Editing a nanobody against a DUF6123 family protein

The starting design was a 119-residue nanobody that sat with all three CDR loops against a mostly helical face of its target, a DUF6123 family protein from Bacillaceae.

Target sequence: MHIDSTGNYIEFLSSKGIHLTENHIAFIYFGKKYTDSEEEVVNVAIETTLKVQVKFEGSYYIALLEAMKQAGVENYFEAKRFVQKNRIVPKTLHREKQPQNSI

Starting nanobody: QVQLQESGGGLVQSGGSLRLSCAASRNSFVFSEMGWYRQAPGNQRELVASIKFLGAANYVDSVKGRFTISRDIAENTVYLQMNSLNPEDTAVYYCKGSAWEGPVKVDYWGKGTQVTVSS

Predicted complex (target, then binder):
Amino acid sequence: MHIDSTGNYIEFLSSKGIHLTENHIAFIYFGKKYTDSEEEVVNVAIETTLKVQVKFEGSYYIALLEAMKQAGVENYFEAKRFVQKNRIVPKTLHREKQPQNSI
Amino acid sequence: QVQLQESGGGLVQSGGSLRLSCAASRNSFVFSEMGWYRQAPGNQRELVASIKFLGAANYVDSVKGRFTISRDIAENTVYLQMNSLNPEDTAVYYCKGSAWEGPVKVDYWGKGTQVTVSS
């Protein structure tokens, strides 16, 4: 079972200690509208961005949404399969890519 | 701010091969599209090849079958494999990336790398 709503997914992340800023949330919905993406697809894009970048990186998020839209991805399972097919892997747990404020 | 840095240019004989690389200064910054352009003296800069994030490559007809563009998303790097080079391929090759900065799409250019193909 997966979370269908983007709003509920953002609250779920908060409950796990992942707090997106107001600017991140605004950009999430900008990208959704720009690509005309379903909420389930948006949620996979958020999840993947956090896993790969260790933080919310808007450029990755929207690039991934664009790629999924071009591939005709319309739901959660298609989005997960797209990520797996393109061999998108999380960054290693070690990198201090979460810098002070240098990135 | 992200910066693009090309490498791999040089002098090569006709029929030879070169591989160009272009790395972004930050691995977490992602371009929706990256590409290679070239400019010979006296000419306008022209597209050679482009590739979208997790998407298809596009090539100008004169390089189809000889050049291959690819990306390494994890290393935030784009490559151009150039085979069967001829003197007409001589130019400065520029890396370009297009990325979102908020709701605005911005283009970034590298400084260029010289490719010279001798007879």
């Amino acid at each position: 079972m997966h979370i269908d709503s983007t709003g509920n997914y953002i609250e779920f992340l908060s409950s796990k200690g992942i707090h997106l800023t107001e600017n991140h949330i605004a950009f999430i919905y900008f990208g959704k509208k720009y690509t005309d993406s379903e909420e389930e697809v948006v949620n996979v894009a958020i999840e993947t961005t956090l896993k790969v970048q260790v933080k919310f990186e808007g450029s990755y998020y929207i690039a991934l949404l664009e790629a999924m839209k071009q591939a005709g991805v319309e739901n959660y399972f298609e989005a997960k399969r797209f990520v797996q097919k393109n061999r998108i892997v999380p960054k290693t747990l070690h990198r201090e890519k979460q810098p002070q404020n240098s990135i | 701010q992200v910066q693009l840095q090309e490498s791999g240019g040089g002098l090569v004989q006709s029929g030879g091969s070169l591989r160009l690389s272009c790395a972004a200064s930050r691995n977490s910054f992602v371009f929706s599209e990256m590409g290679w352009y070239r400019q010979a003296p006296g000419n306008q800069r022209e597209l050679v090849a482009s590739i979208k994030f997790l998407g298809a490559a596009n090539y100008v007809d004169s390089v189809k079958g000889r050049f291959t563009i690819s990306r390494d998303i994890a290393e935030n790097t784009v490559y151009l494999q150039m085979n069967s080079l001829n003197p007409e391929d001589t130019a400065v090759y520029y890396c370009k990336g297009s990325a979102w900065e908020g709701p605005v799409k911005v283009d970034y250019w590298g400084k260029g790398t010289q490719v010279t193909v001798s007879s």

Residues are numbered sequentially along each chain, without an antibody numbering scheme. All structures and binding outcomes here were predicted by a model, and none was measured in an assay.

In CDR1, V30 lay against target S59 and Y60 and made a backbone hydrogen bond to S59. In CDR2, F53 rested on target Y60, A63 and L64, and L54 on target A67, F82, N86 and I88. In CDR3, W100 covered target F30, Y34 and I62, with P103 also against F30. Each round edited the template, meaning the best design so far, and was compared with it. Edits were discarded unless described as carried forward.

Round 1 tried F29->E + P103->G and left predicted affinity about the same. In CDR1, F29 had only grazed target S59, whereas the glutamate leaned on it and formed a hydrogen bond, at the price of approaching the negative charge of target E57. In CDR3, glycine gave up proline's close fit to target F30 and only brushed F27 and F30. Small gains and losses may have cancelled.

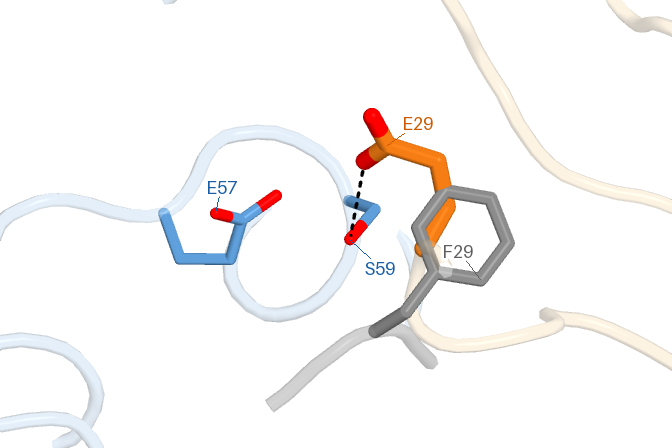
F29->E beside target E57 and S59, with the old side chain gray, the new one orange and target residues blue. Here and below, any dashes link polar atoms that lie close in one sampled model; the text goes by what most predictions agree on, which may be fewer bonds.

Round 2, F53->N + L54->Q, was predicted to bind far worse. The model could not place this variant with confidence. Both CDR2 residues had lain on a largely nonpolar surface, running from target Y60 to I88, which probably offered polar amides little in return for shedding their water.

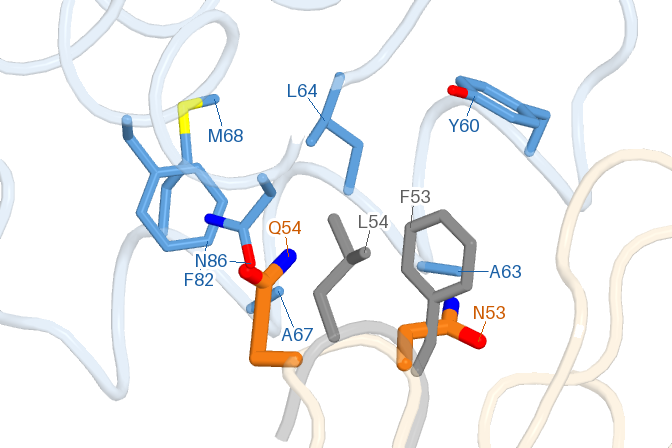
F53->N + L54->Q laid onto the earlier pose, near target Y60, A63, L64, A67, F82 and N86.

Round 3 made F29->E + K52->R, a large predicted gain, and both edits were carried forward. E29 again settled against target S59. In CDR2, K52 had scarcely reached target Q70, while arginine, with its broad, flat tip, lay against it. Since F29->E had appeared in a neutral pair, arginine is the tempting explanation, but P103->G could have masked a benefit then. In the new template, target E66 formed hydrogen bonds with binder S32 and W100 and a salt bridge with binder K105.

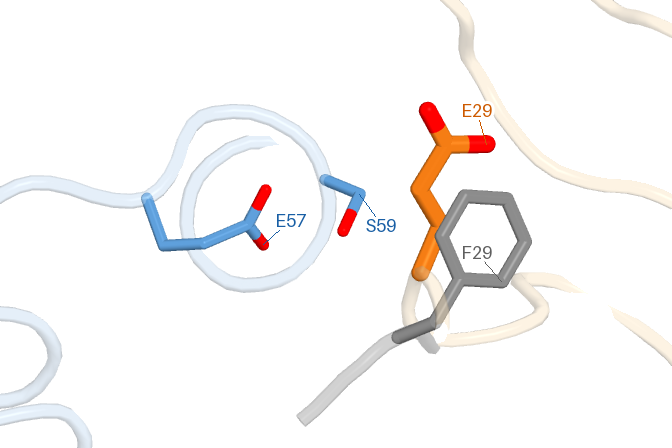
F29->E with target E57 and S59.

In round 4, S32->F + W100->F lowered predicted affinity. F32 in CDR1 met target A63, and F100 still covered target F30, Y34 and I62. However, phenylalanine has neither serine's hydroxyl nor tryptophan's ring NH, and both hydrogen bonds to target E66 disappeared. The nanobody moved and lost the K105 salt bridge too, so stripping that carboxylate of partners was a plausible cause.

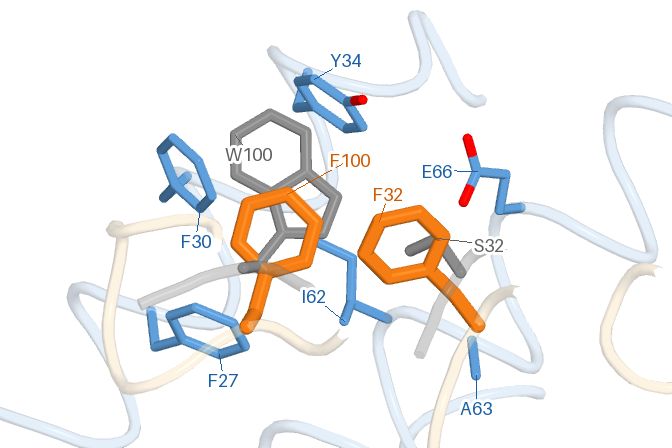
S32->F + W100->F among target F30, Y34, I62, A63 and E66.

Round 5, V30->F + P103->L, was strongly disfavored by the calculation. The new CDR1 phenylalanine kept valine's contacts and added target A63, while L103 added target F27 to F30. Yet the nanobody shifted, and W100 lost its hydrogen bond to target E66. The larger side chains may have gained surface by pushing the rest of the interface out of alignment.

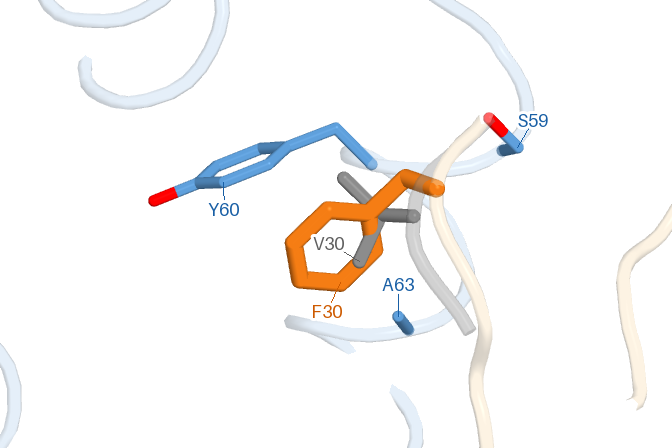
V30->F with target S59, Y60 and A63.

With E29->L + L54->H, round 6 was less likely to bind, by the model. L29 only skimmed target S59, where glutamate had sat closely. H54 kept the template leucine's contacts with target F82 and N86 and added I88. A more polar ring may have suited those hydrophobic neighbors poorly, though the looser contact at 29 could also have mattered.

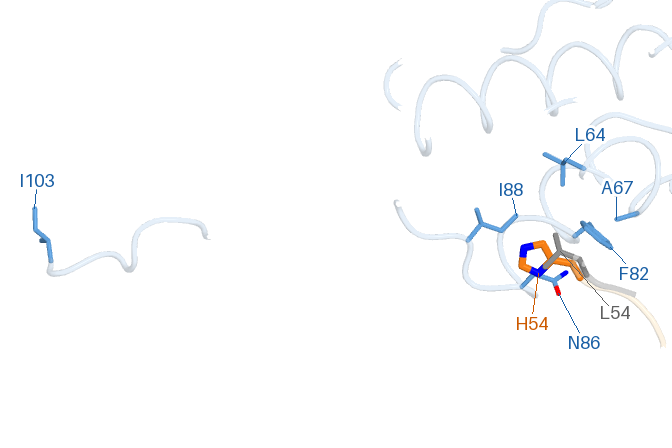
L54->H near target L64, A67, F82, N86 and I88.

Round 7 paired N27->I + S32->P and gave a large predicted loss. No reliable bound arrangement emerged. N27 in CDR1 had made no lasting contact, but S32 had hydrogen-bonded to target E66. Proline cannot donate that bond and restricts the backbone, so it may also have distorted the loop.

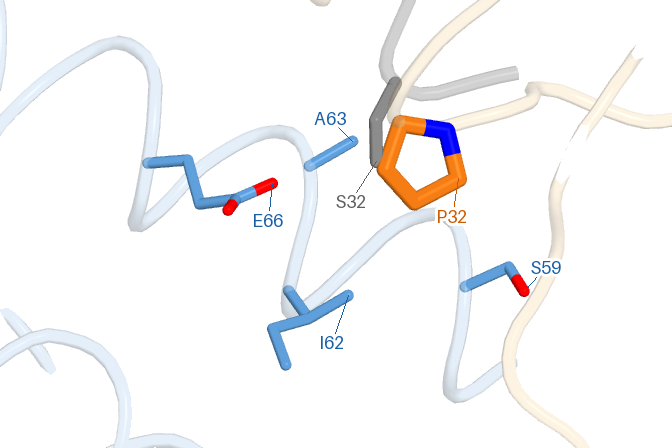
S32->P near target S59, I62, A63 and E66.

For round 8, N27->Y + R52->T, predicted affinity was much lower. Position 27 stayed clear of the target, and the short threonine lost arginine's contact with target Q70. S32 also lost its bond to target E66. Elsewhere, L54 reached target A67, and E29 hydrogen-bonded to target S59 while nearing the like-charged E57. The result was consistent with position 52 needing reach, although it was not edited alone.

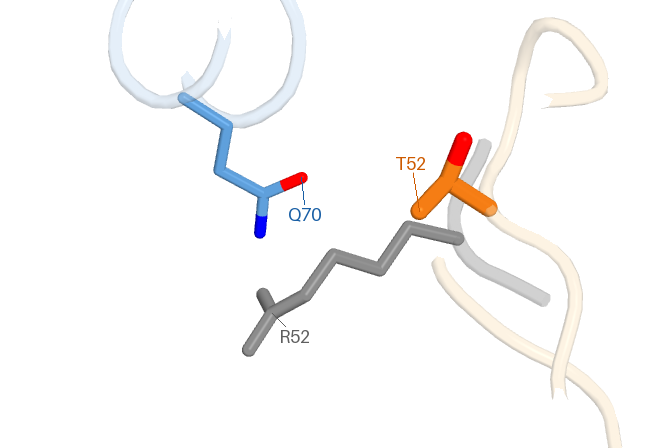
R52->T with target Q70.

Round 9, N27->E + W100->N, was predicted to bind much worse. E27 found target K91, lying against it and making a backbone hydrogen bond. N100 kept only target I62, giving up tryptophan's contacts with F30 and Y34 and its bond to E66, and the S32 bond to E66 went as well. A new contact at the edge apparently could not replace a large ring on an aromatic patch.

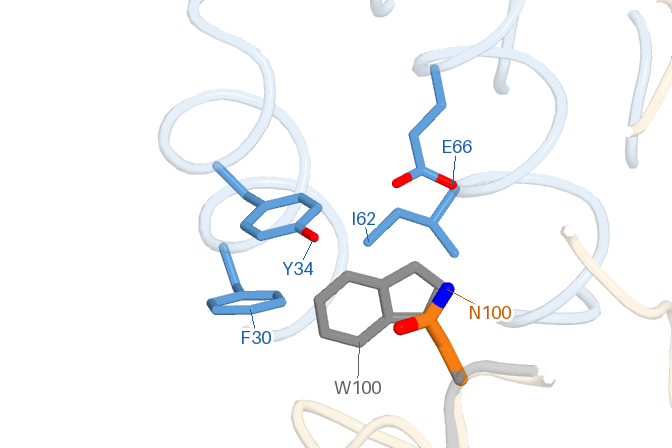
W100->N with target F30, Y34, I62 and E66.

Round 10 tested W100->F + G102->D, and the calculation disfavored it heavily. As in round 4, phenylalanine covered target F30, Y34 and I62 but could not bond to E66. D102 in CDR3 brushed target F27, as glycine had, and binder E29 came near target E57. The missing bond may have hurt, as might a charge beside an aromatic ring or the loss of glycine's flexibility.

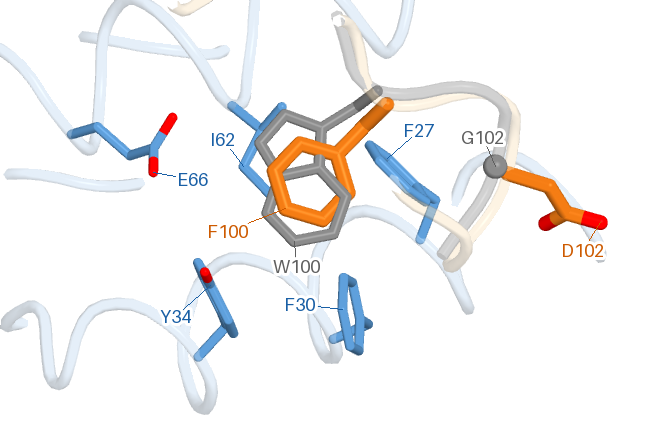
W100->F + G102->D near target F27, F30, Y34, I62 and E66.

In round 11, F53->L + K105->R brought a steep predicted loss. The model found no dependable placement, although both edits look conservative. Leucine lacks the flat face that F53 had presented to target Y60, A63 and L64, and arginine keeps the charge but changes the geometry of the CDR3 salt bridge to target E66. Either could have been responsible.

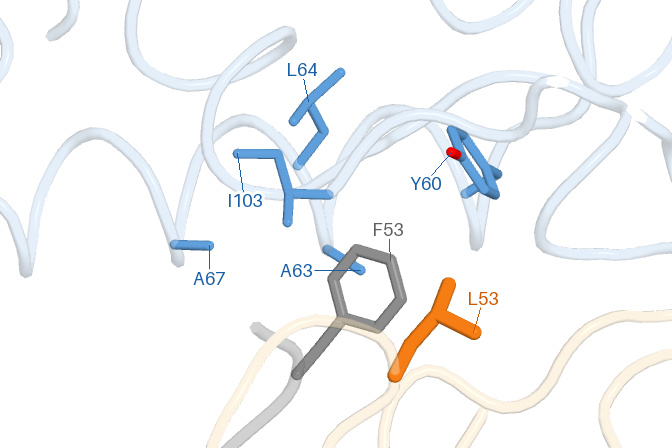
F53->L near target Y60, A63, L64 and A67.

Round 12, N27->Q + F53->W, was far less likely to bind, by the model. Q27 remained off the target, and W53 met the same target Y60, A63 and L64 as phenylalanine. L54 gained target A67, but V30 lost its backbone hydrogen bond to target S59. The bulkier ring may have disturbed the seating of neighboring CDR1.

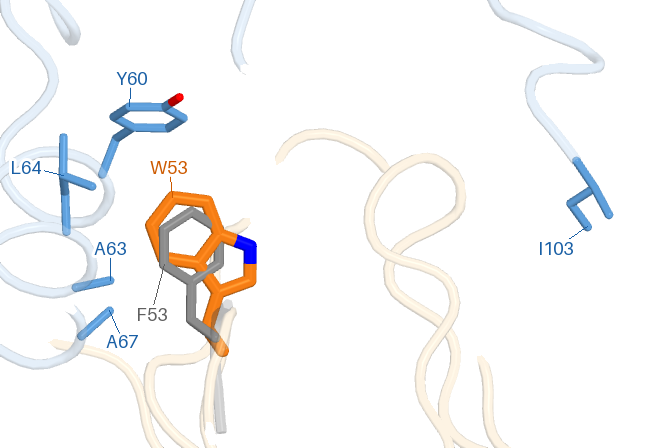
F53->W with target Y60, A63, L64 and A67.

With E29->D + L54->I, round 13 showed a sharp drop in predicted affinity. D29 still lay against target S59 but brought its charge close to target E57. I54 added target I88 to F82 and N86, while the nanobody repositioned and S32 lost its bond to target E66. Both edits preserved chemical class, which suggests that side-chain length or branching mattered here.

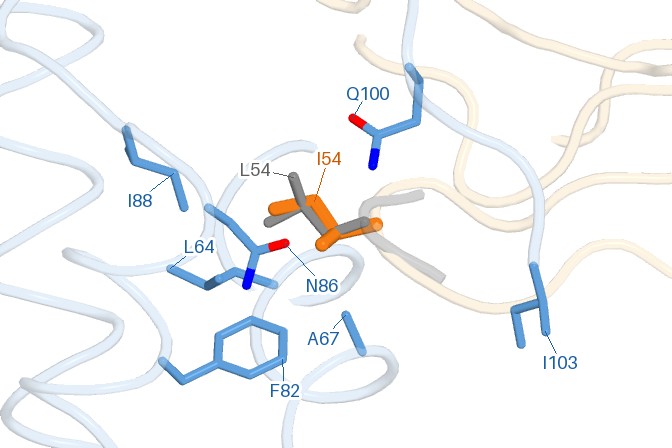
L54->I near target L64, A67, F82, N86 and I88.

Round 14 tried N27->D + L54->R and was predicted to bind far worse. Its position on the target was too uncertain to read contacts from. N27 had been away from the interface, whereas L54 had rested on target F82 and N86, in largely nonpolar surroundings where a long, charged side chain was probably hard to accommodate.

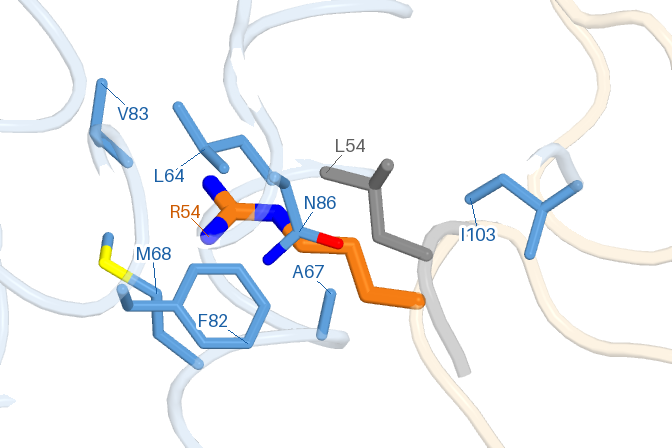
L54->R laid onto the earlier pose, near target L64, A67, M68, F82 and N86.

Round 15, V30->L + S32->N, was another large predicted loss. The model did not settle on a bound structure. V30 had fitted against target S59 and Y60, and S32 had bonded to target E66. Each replacement was slightly larger, so CDR1 may have had little room to spare.

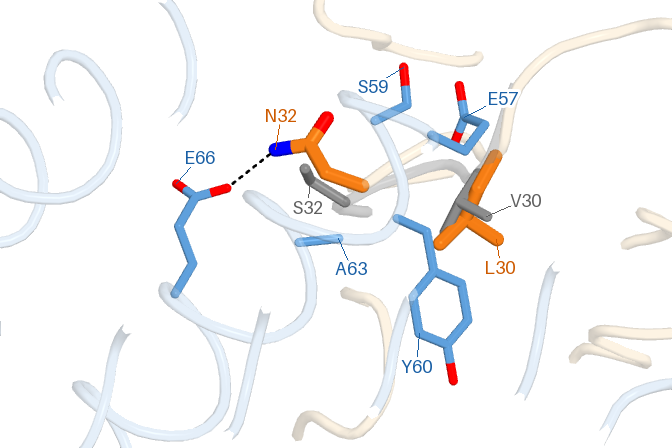
V30->L + S32->N near target E57, S59, Y60, A63 and E66.

In round 16, F53->Y + L54->R made binding much less likely, by the model. As in round 14, which shared R54, no trustworthy placement resulted. That recurrence cast suspicion on putting a charge near target F82, and left it unclear whether tyrosine's hydroxyl could be tolerated beside target Y60, A63 and L64.

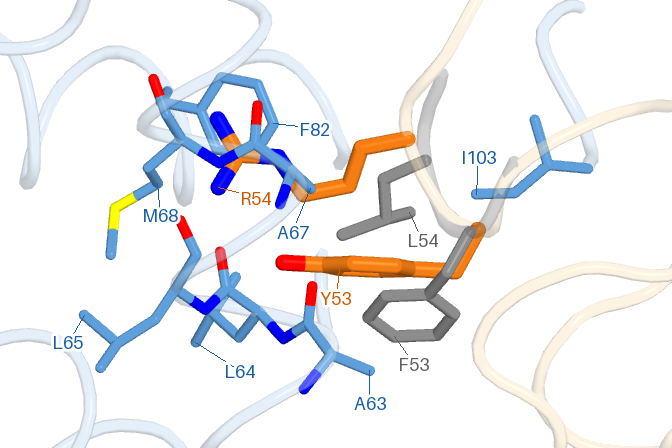
F53->Y + L54->R laid onto the earlier pose, near target A63, L64, A67, M68 and F82.

Round 17, A99->L + E101->R, was predicted to bind better, and both edits were carried forward. Neither CDR3 position had been in lasting contact with the target. Afterward, L99 just grazed target S59, and R101 still made no stable contact. V30 eased away from target S59 while keeping its backbone bond, and E29 sat near target E57. These contacts do not explain the gain. Leucine may have steadied the loop, or the charge reversal may have suited a site containing E57 and E66.

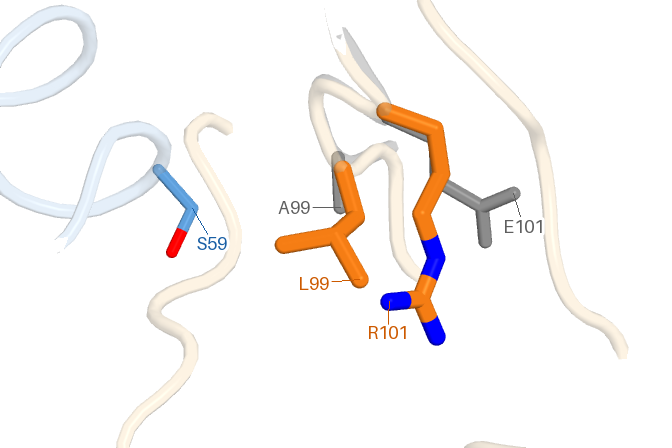
A99->L + E101->R with target S59.

Round 18, F53->W + L54->F, gave much lower predicted affinity than the new template. W53 kept only target Y60, while F54 left target F82 and N86 to spread over Y60, A63, L64, A67 and I88. The nanobody slid, bringing V30 against target E57 and S59 and W100 against target F27. E29 escaped the like charge of target E57, but W100 and K105 both lost target E66. The larger rings probably could not fit together in the original arrangement.

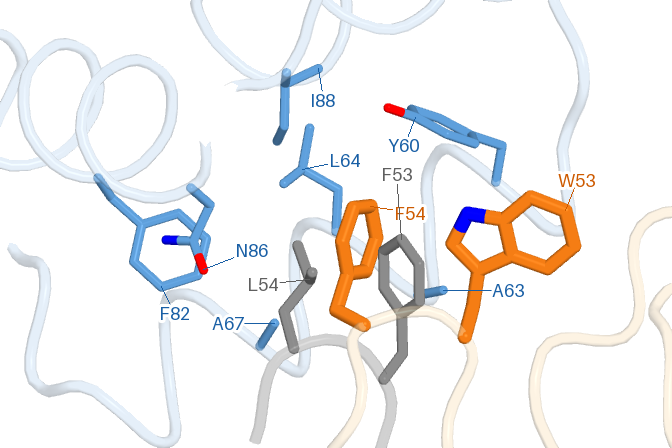
F53->W + L54->F among target Y60, A63, L64, A67, F82, N86 and I88.

Round 19 made R52->H + F53->W and was predicted to bind worse. R52 had by then been hydrogen-bonding to target Q70. Histidine traded that bond for one to target E66 and lay against A63, E66, A67 and Q70. W53 kept target Y60, A63 and L64, but the nanobody moved. Once more, added contacts came with a changed seating and no predicted benefit.

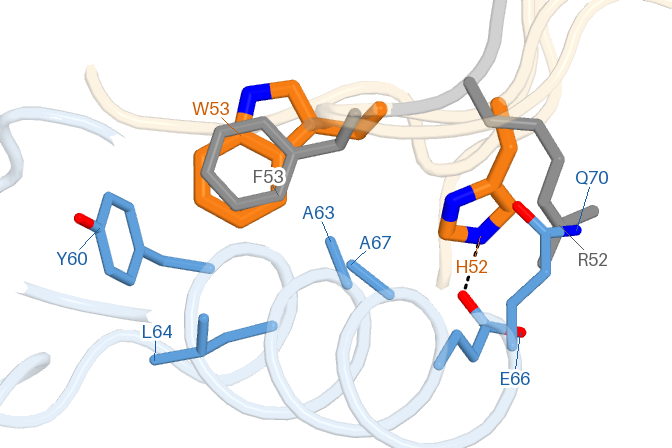
R52->H + F53->W with target Y60, A63, L64, E66, A67 and Q70.

The best design overall was the template from round 17, carrying F29->E + K52->R + A99->L + E101->R. It was predicted to bind far better than the start, with a confidently modelled interface.

Final nanobody: QVQLQESGGGLVQSGGSLRLSCAASRNSEVFSEMGWYRQAPGNQRELVASIRFLGAANYVDSVKGRFTISRDIAENTVYLQMNSLNPEDTAVYYCKGSLWRGPVKVDYWGKGTQVTVSS

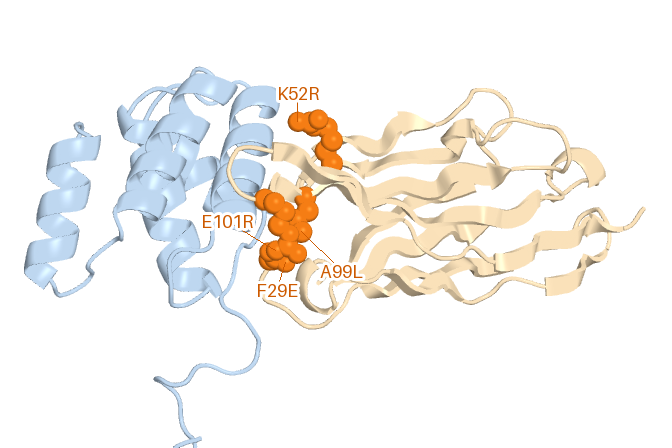
The final complex, with the target pale blue, the binder pale orange and side chains that differ from the start as orange spheres.

For this target, the predictions favor a binder that fills two hydrophobic patches precisely and supplies partners for E66, though paired edits leave individual contributions uncertain. On one patch they favor binder F53 against target Y60, A63 and L64, with L54 against target F82, N86 and I88. On the other they favor W100, whose ring covers target F30, Y34 and I62 while its NH bonds to E66, with P103 beside it. Around these, they favor K105 for the salt bridge to target E66, a long R52 to reach target Q70, a compact V30 at target S59 and Y60, and a small serine at 32. E29 was tolerated despite target E57 nearby, and L99 with R101 was favored with almost no direct contact. The calculations argue against polar or charged residues at 54, any of the tested replacements for F53 or W100, extra bulk at 30 or 32, and new contacts won by moving the binder off its bonds to target E66 and S59.